The target is carboxymuconolactone decarboxylase.

Target sequence: MEKDRYERGRSLLMDINANNAEKLVESLKDVAPDMHRYVFEFAYGDIYSRPGLDVKTRELATVAALTAMGHLPQLKSHIDAALNTGWTKEEIVEVIMQMAVYAGFPAALNALSAADEVFKRRQ

Starting binder: SLAEFARDNPDAVPMDFLRYIDELAGGDPEKSERYREGFYAAKIEGDNNFTPETRRLAVRLVEEAIAQ

Computed backbone of the complex, before any changes:
């Protein structure tokens, strides 16, 4: 059971953002070597793998939430995943702008700057 | 073939490639995992950019995995 959750979650994250999966393991290997397991198991293996909503739609919802909360490093990773699952740059910008309605202009402006960084790297 | 898929679908995103790779694996989880590892390696090398060069690398690495 736990082995299935880990592999299911790892595979899903590799599918949508292989670079982020690799960076997550590497960046924490000294300070918290097990932390990536919980991300693979719970976030991806348990929640993202639920069949009630497709992963493409989940990524757009995640972009909205991270915009509103101001978690910019994770937002950049999930903008990558949103693009990889089929959202366009224009669609992602629309969702971020929408968050000014709910989280205010500072959150939306910070997120637009973060999105621009991702878009420029992917050119 | 994956090469034909890539030529026929110029707008295909990484997730579309993975769906086609699963079709090539024929429902065999071991084959699916092995083929996916080739695709992941190409994506990592391309730093999430899915340029024509990265697409060609993905085709090459997955086809090498199929030949194993």
């Amino acid at each position: 059971m736990e082995k299935d959750r880990y592999e299911r979650g790892r595979s899903l994250l590799m599918d949508i953002n292989a670079n982020n999966a690799e960076k997550l393991v590497e960046s924490l290997k000294d300070v918290a070597p097990d932390m990536h397991r919980y991300v693979f198991e719970f976030a991806y293996g348990d929640i993202y793998s639920r069949p009630g909503l497709d992963v493409k739609t989940r990524e757009l919802a995640t972009v909205a939430a991270l915009t509103a909360m101001g978690h910019l490093p994770q937002l950049k990773s999930h903008i990558d995943a949103a693009l990889n699952t089929g959202w366009t740059k224009e669609e992602i910008v629309e969702v971020i702008m929408q968050m000014a309605v709910y989280a205010g202009f500072p959150a939306a402006l910070n997120a637009l700057s973060a999105a621009d960084e991702v878009f420029k790297r992917r050119q | 073939s994956l090469a034909e898929f890539a030529r026929d679908n110029p707008d295909a995103v990484p997730m579309d490639f993975l769906r086609y790779i699963d079709e090539l694996a024929g429902g065999d989880p071991e084959k699916s995992e092995r083929y996916r590892e080739g695709f992941y390696a190409a994506k990592i090398e391309g730093d999430n950019n899915f340029t024509p060069e990265t697409r060609r690398l993905a085709v090459r690495l997955v086809e090498e995995a199929i030949a194993q």

Every structure and effect described here comes from computation, not measurement.

Q: Binder D47 hydrogen-bonds to target N19 and R121, and binder N48 to target N17, N19, N84 and R122. What do D47→E and N48→D do together?

A: The variant ranks better and becomes the incumbent. E47 only grazes the target, while D48 hydrogen-bonds to the backbone of target A18 and N19. A carboxylate may suit those backbone amides, though neither mutation can be credited alone.

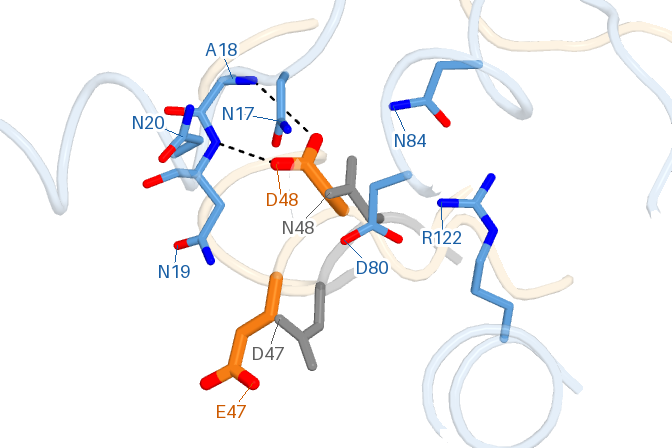
D47→E and N48→D, with old side chains gray, new ones orange, and target residues including A18, N19 and R122 blue. In every panel, a dashed line is a polar contact in that particular model; only those that persist from model to model count as bonds in the text.

Q: Binder V13 rests against target N84 and G86, and binder R36 forms a salt bridge with target D15. How does V13→L with R36→N fare?

A: It ranks far worse, with no reliable placement on the target. Extra bulk or the missing charge could be responsible.

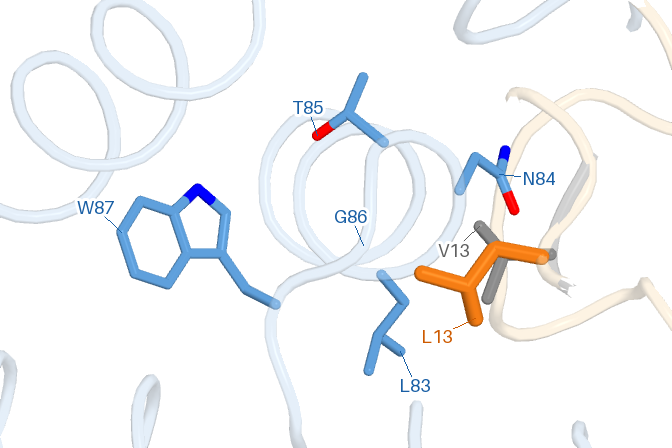
V13→L overlaid on the incumbent's pose, beside target L83 through W87.

Q: What about R36→E alone, at that bridge to target D15?

A: Predicted affinity is far lower, and the binding mode is uncertain. Two acids facing each other probably turn attraction into repulsion.

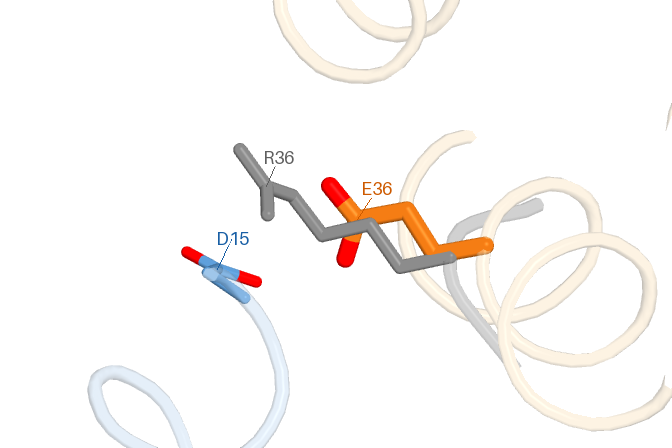
R36→E beside target D15.

Q: Binder loop residue N49 hydrogen-bonds to target R121 and lies against R121 and R122. What follows from N49→T?

A: The variant ranks worse. T49 touches both arginines without the hydrogen bond, and binder I44 leaves target A18 and E22. Despite new salt bridges elsewhere, threonine seems to disturb this incumbent's fit.

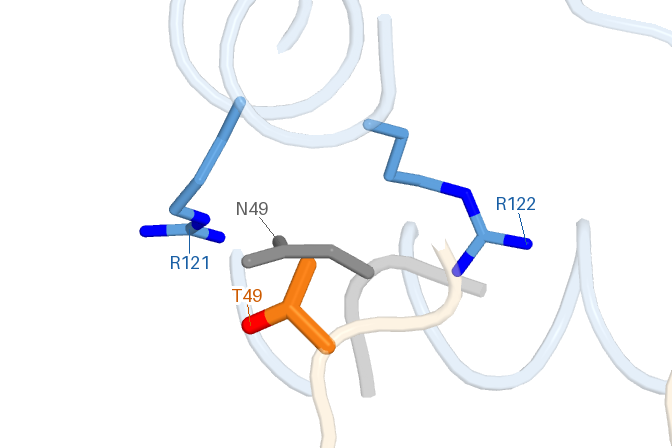
N49→T with target R121 and R122.

Q: In helix 2, binder M15 touches target D15 and T85 and shares a backbone hydrogen bond with N84. How does M15→L compare?

A: A weaker binder is expected. L15 keeps the target N84 and T85 contacts but loses D15. Branched leucine may fit less well than flexible methionine.

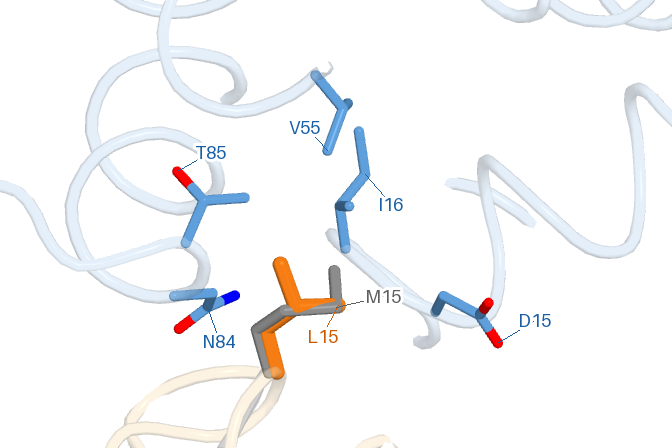
M15→L among target D15, I16, N84 and T85.

Q: Binder L18, also in helix 2, leans on target D15. What does L18→R do?

A: Predicted affinity is lower. R18 bridges to target D15, but binder R36 loses its own bridge, suggesting that the arginines compete for one acid.

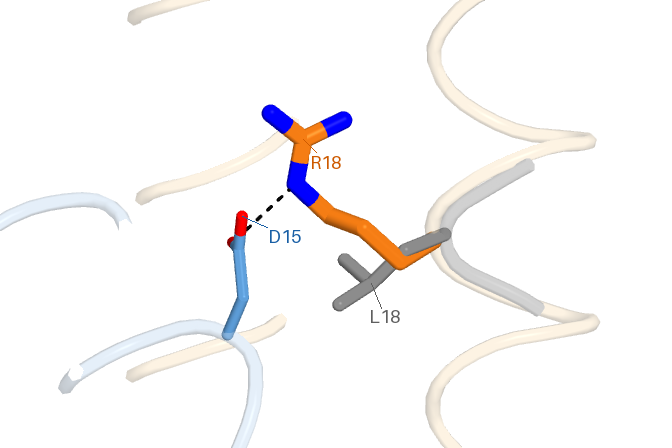
L18→R next to target D15.

Q: How does V13→T play out, where the binder's loop meets target N84 and G86?

A: It ranks far worse, and no dependable complex emerges. Threonine is about valine's size, so the likely problem is a hydroxyl where a nonpolar surface is preferred.

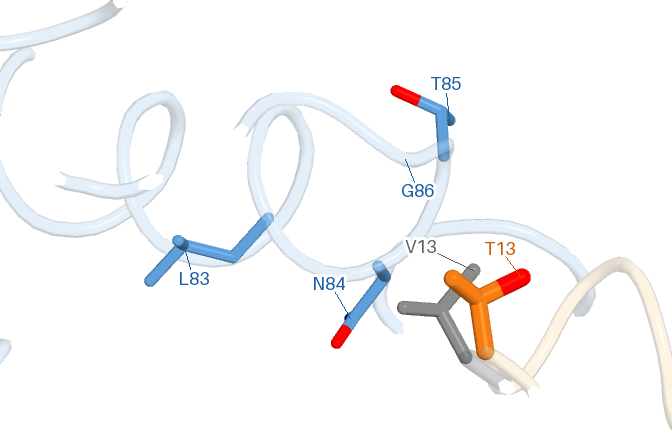
V13→T near target L83 through G86.

Q: Binder N49 still contacts target R121 and R122. What happens with N49→D?

A: The ranking hardly moves, and the incumbent stays. D49 forms a salt bridge with target R121 but approaches target D80, so attraction and repulsion may cancel.

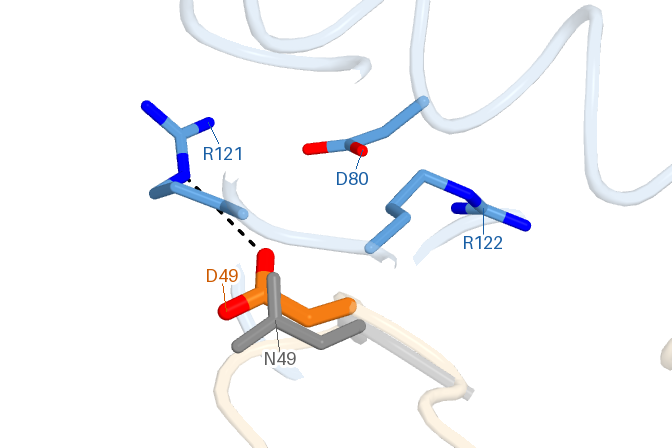
N49→D with target D80, R121 and R122.

Q: In helix 3, binder Y40 lies against target M14 and D15 and hydrogen-bonds to D15. What is the effect of Y40→R?

A: The variant is expected to be a much weaker binder and cannot be placed with confidence. A positive charge apparently cannot replace the ring and its hydroxyl.

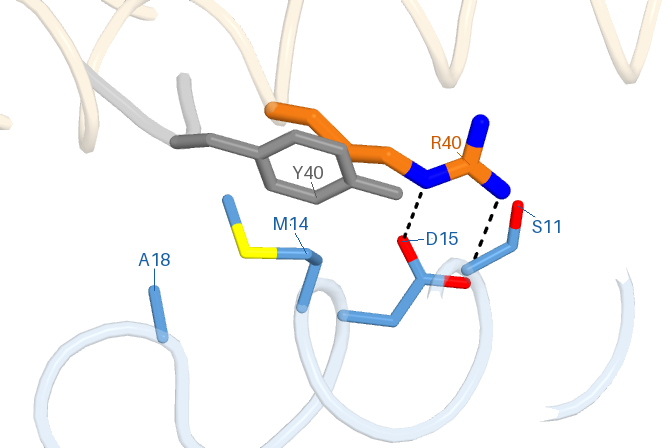
Y40→R facing target S11, M14, D15 and A18.

Q: Binder K43, a turn further along, only brushes target A18, N19 and N84. How does K43→M do?

A: It ranks far better and is carried forward. M43 makes equally light contact, while binder D48 gains contacts with target D80 and N84, and binder M15 and N49 lose some of theirs. The contacts do not explain so large a gain, but removing an unpaired charge may make the interface easier to bury.

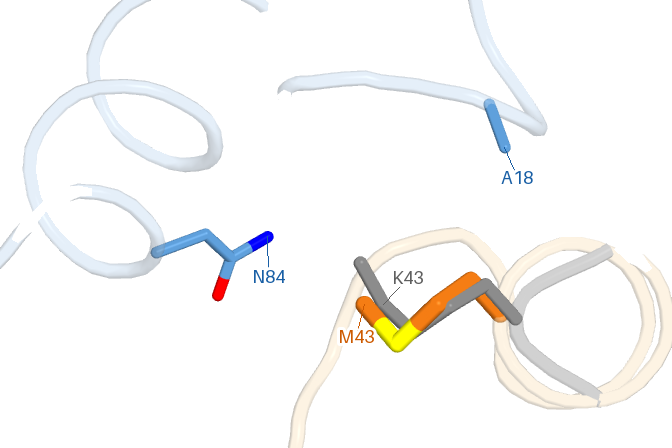
K43→M near target A18 and N84.

Q: Binder M15 contacts target N84 and T85, and binder Y40 contacts target M14 and D15. What comes of M15→F plus Y40→M?

A: Predicted affinity is far lower, with no trustworthy pose. Crowding at position 15 or loss of the tyrosine could each explain it.

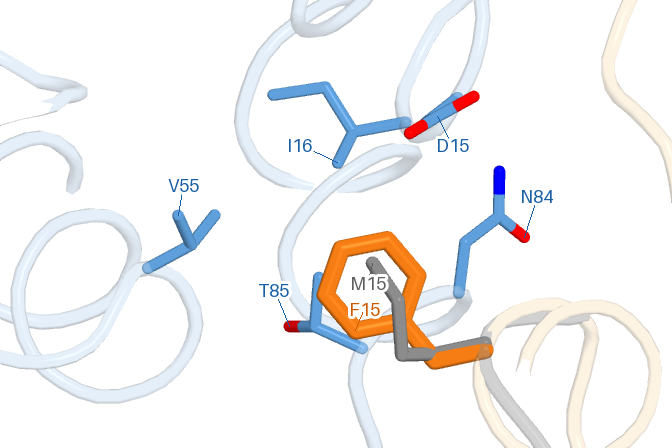
M15→F among target D15, I16, V55, N84 and T85.

Q: With M43 in place, binder N49 rests only on target R122. What does N49→T do here?

A: This time it ranks better, giving a new incumbent. T49 touches both target arginines and hydrogen-bonds to R121, while binder E47 gains a salt bridge and a backbone hydrogen bond there. The mutation that earlier cost a bond now adds one, so its value seems to depend on how the loop is seated.

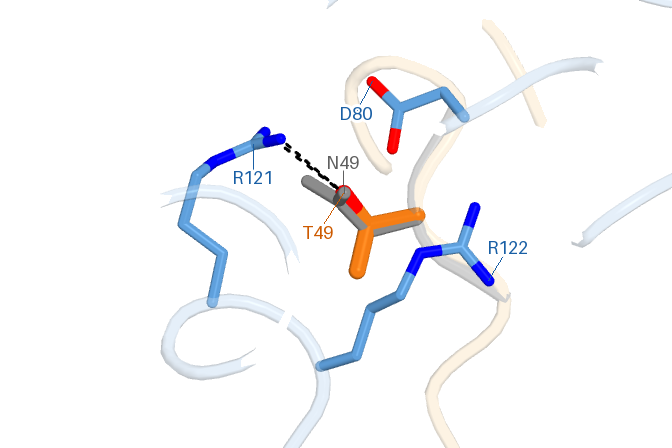
N49→T beside target D80, R121 and R122.

Q: Binder D48 hydrogen-bonds to the backbone of target A18, N19 and N20. How does D48→E, one carbon longer, compare?

A: It ranks worse. E48 keeps the bonds to target A18 and N19 but loses N20, and its neighbors loosen their hold on target R121. The longer side chain probably fits this backbone site less precisely.

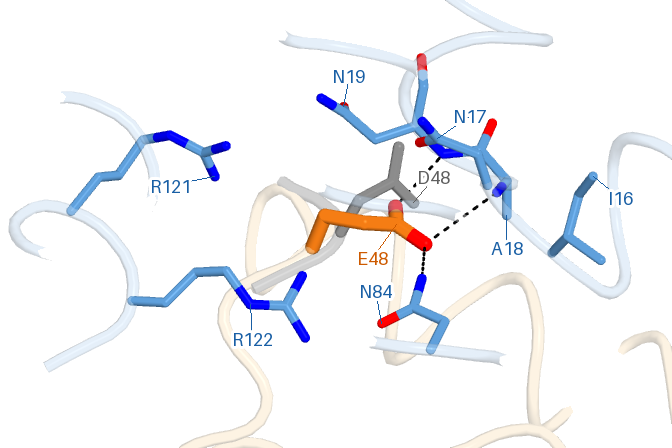
D48→E with target N17, A18, N19, N84 and R122.

Q: Binder L18 still sits against target D15. What about L18→Y?

A: Predicted affinity is about the same, so leucine stays. Y18 keeps that contact, and elsewhere added packing on target T85 and A18 may offset lost bonds to R121.

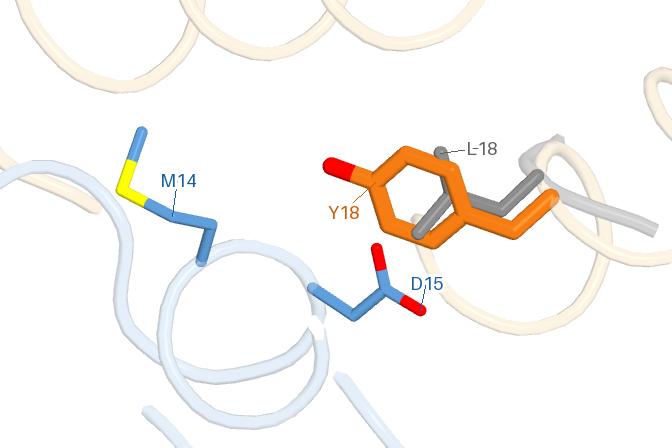
L18→Y near target M14 and D15.

Q: Binder E47 touches target N19 and holds target R121 by a salt bridge and a backbone hydrogen bond. Where does E47→Q rank?

A: Roughly level with the incumbent, which remains. Q47 keeps only the target N19 contact, suggesting that those R121 bonds contribute little.

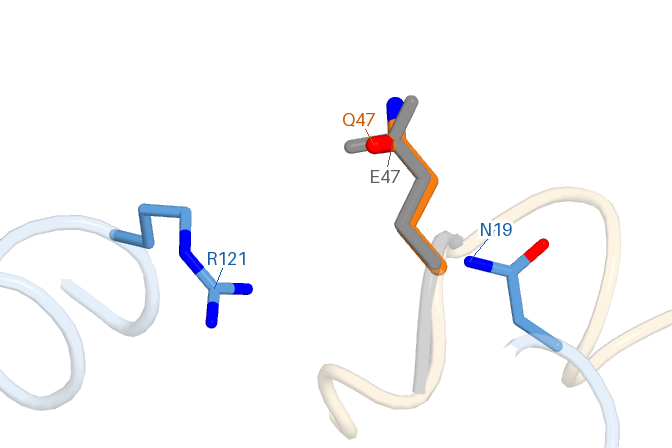
E47→Q with target N19 and R121.

Q: Binder loop residue F50 skims target N84 and R122. What does F50→Y bring?

A: It is expected to be a weaker binder. Y50 remains in marginal contact, and binder E47 loses its salt bridge. That bridge just seemed dispensable, so the contacts leave this result unexplained.

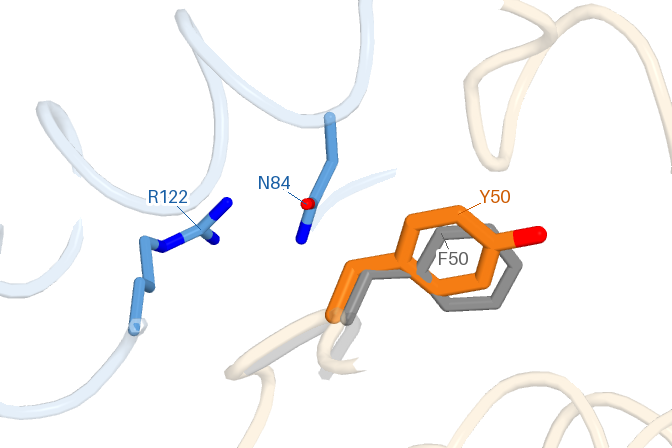
F50→Y beside target N84 and R122.

Q: Binder D8, in helix 1, has no lasting target contact, while binder M15 meets target N84 and T85. How do D8→L and M15→L fare together?

A: The pair ranks far worse, without a credible bound arrangement. M15→L was unfavorable in an earlier incumbent, but the share due to D8→L is unknown.

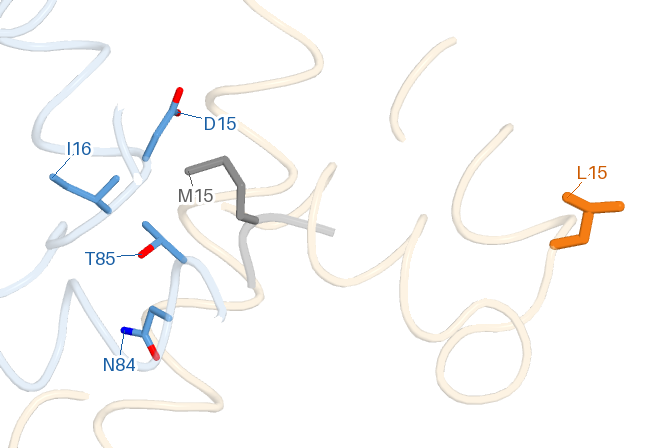
M15→L overlaid on the incumbent's pose, near target D15, I16, N84 and T85.

Q: Binder E37, in helix 3, originally paired with target R10 but now has no regular partner on the target. What does E37→K do?

A: Predicted affinity is essentially unchanged, and the incumbent stands. K37 also finds no stable target contact, which probably explains why either charge is tolerated. Binder E47 loses its bonds to target R121, again without evident cost.

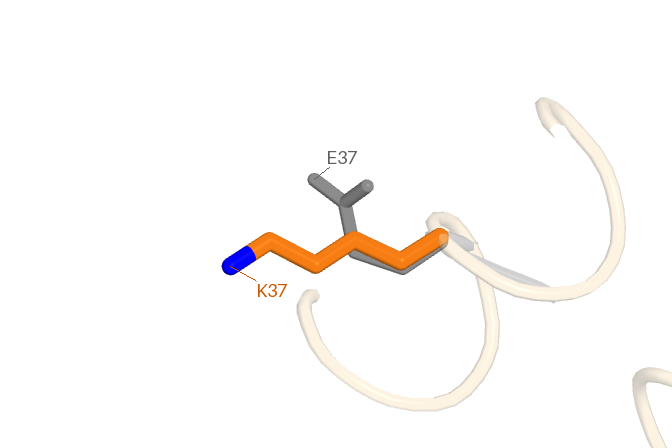
E37→K, with no target residue near enough to draw.

The best design carries K43→M, D47→E, N48→D and N49→T, and ranks far better than the start.

Final binder: SLAEFARDNPDAVPMDFLRYIDELAGGDPEKSERYREGFYAAMIEGEDTFTPETRRLAVRLVEEAIAQ

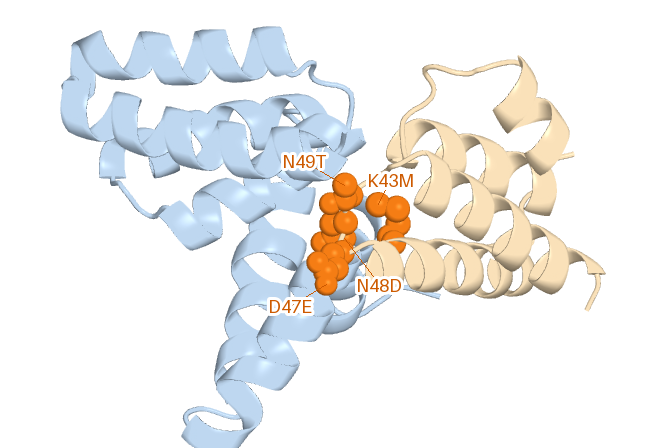
The final complex, with the target pale blue, the binder pale orange and the mutated side chains as orange spheres.

The predictions favor a binder that engages three neighboring patches. Around target M14 and D15, they favor a tyrosine at binder position 40 and an arginine at 36, with an uncharged side chain at 18. Along target N84 to G86, they favor small, nonpolar valine at binder position 13 and flexible methionine at 15. At the backbone of target A18 to N20, they favor a short aspartate at binder position 48, supported by methionine at 43 and, once that is present, threonine at 49 against target R121 and R122.

Binder positions 37 and 47 tolerate the charge changes tried. The changes to avoid in the binder, on these predictions, are an acid at 36, a competing arginine at 18, a hydroxyl at 13 or 50, leucine at 15, a longer acid at 48, and loss of the tyrosine at 40.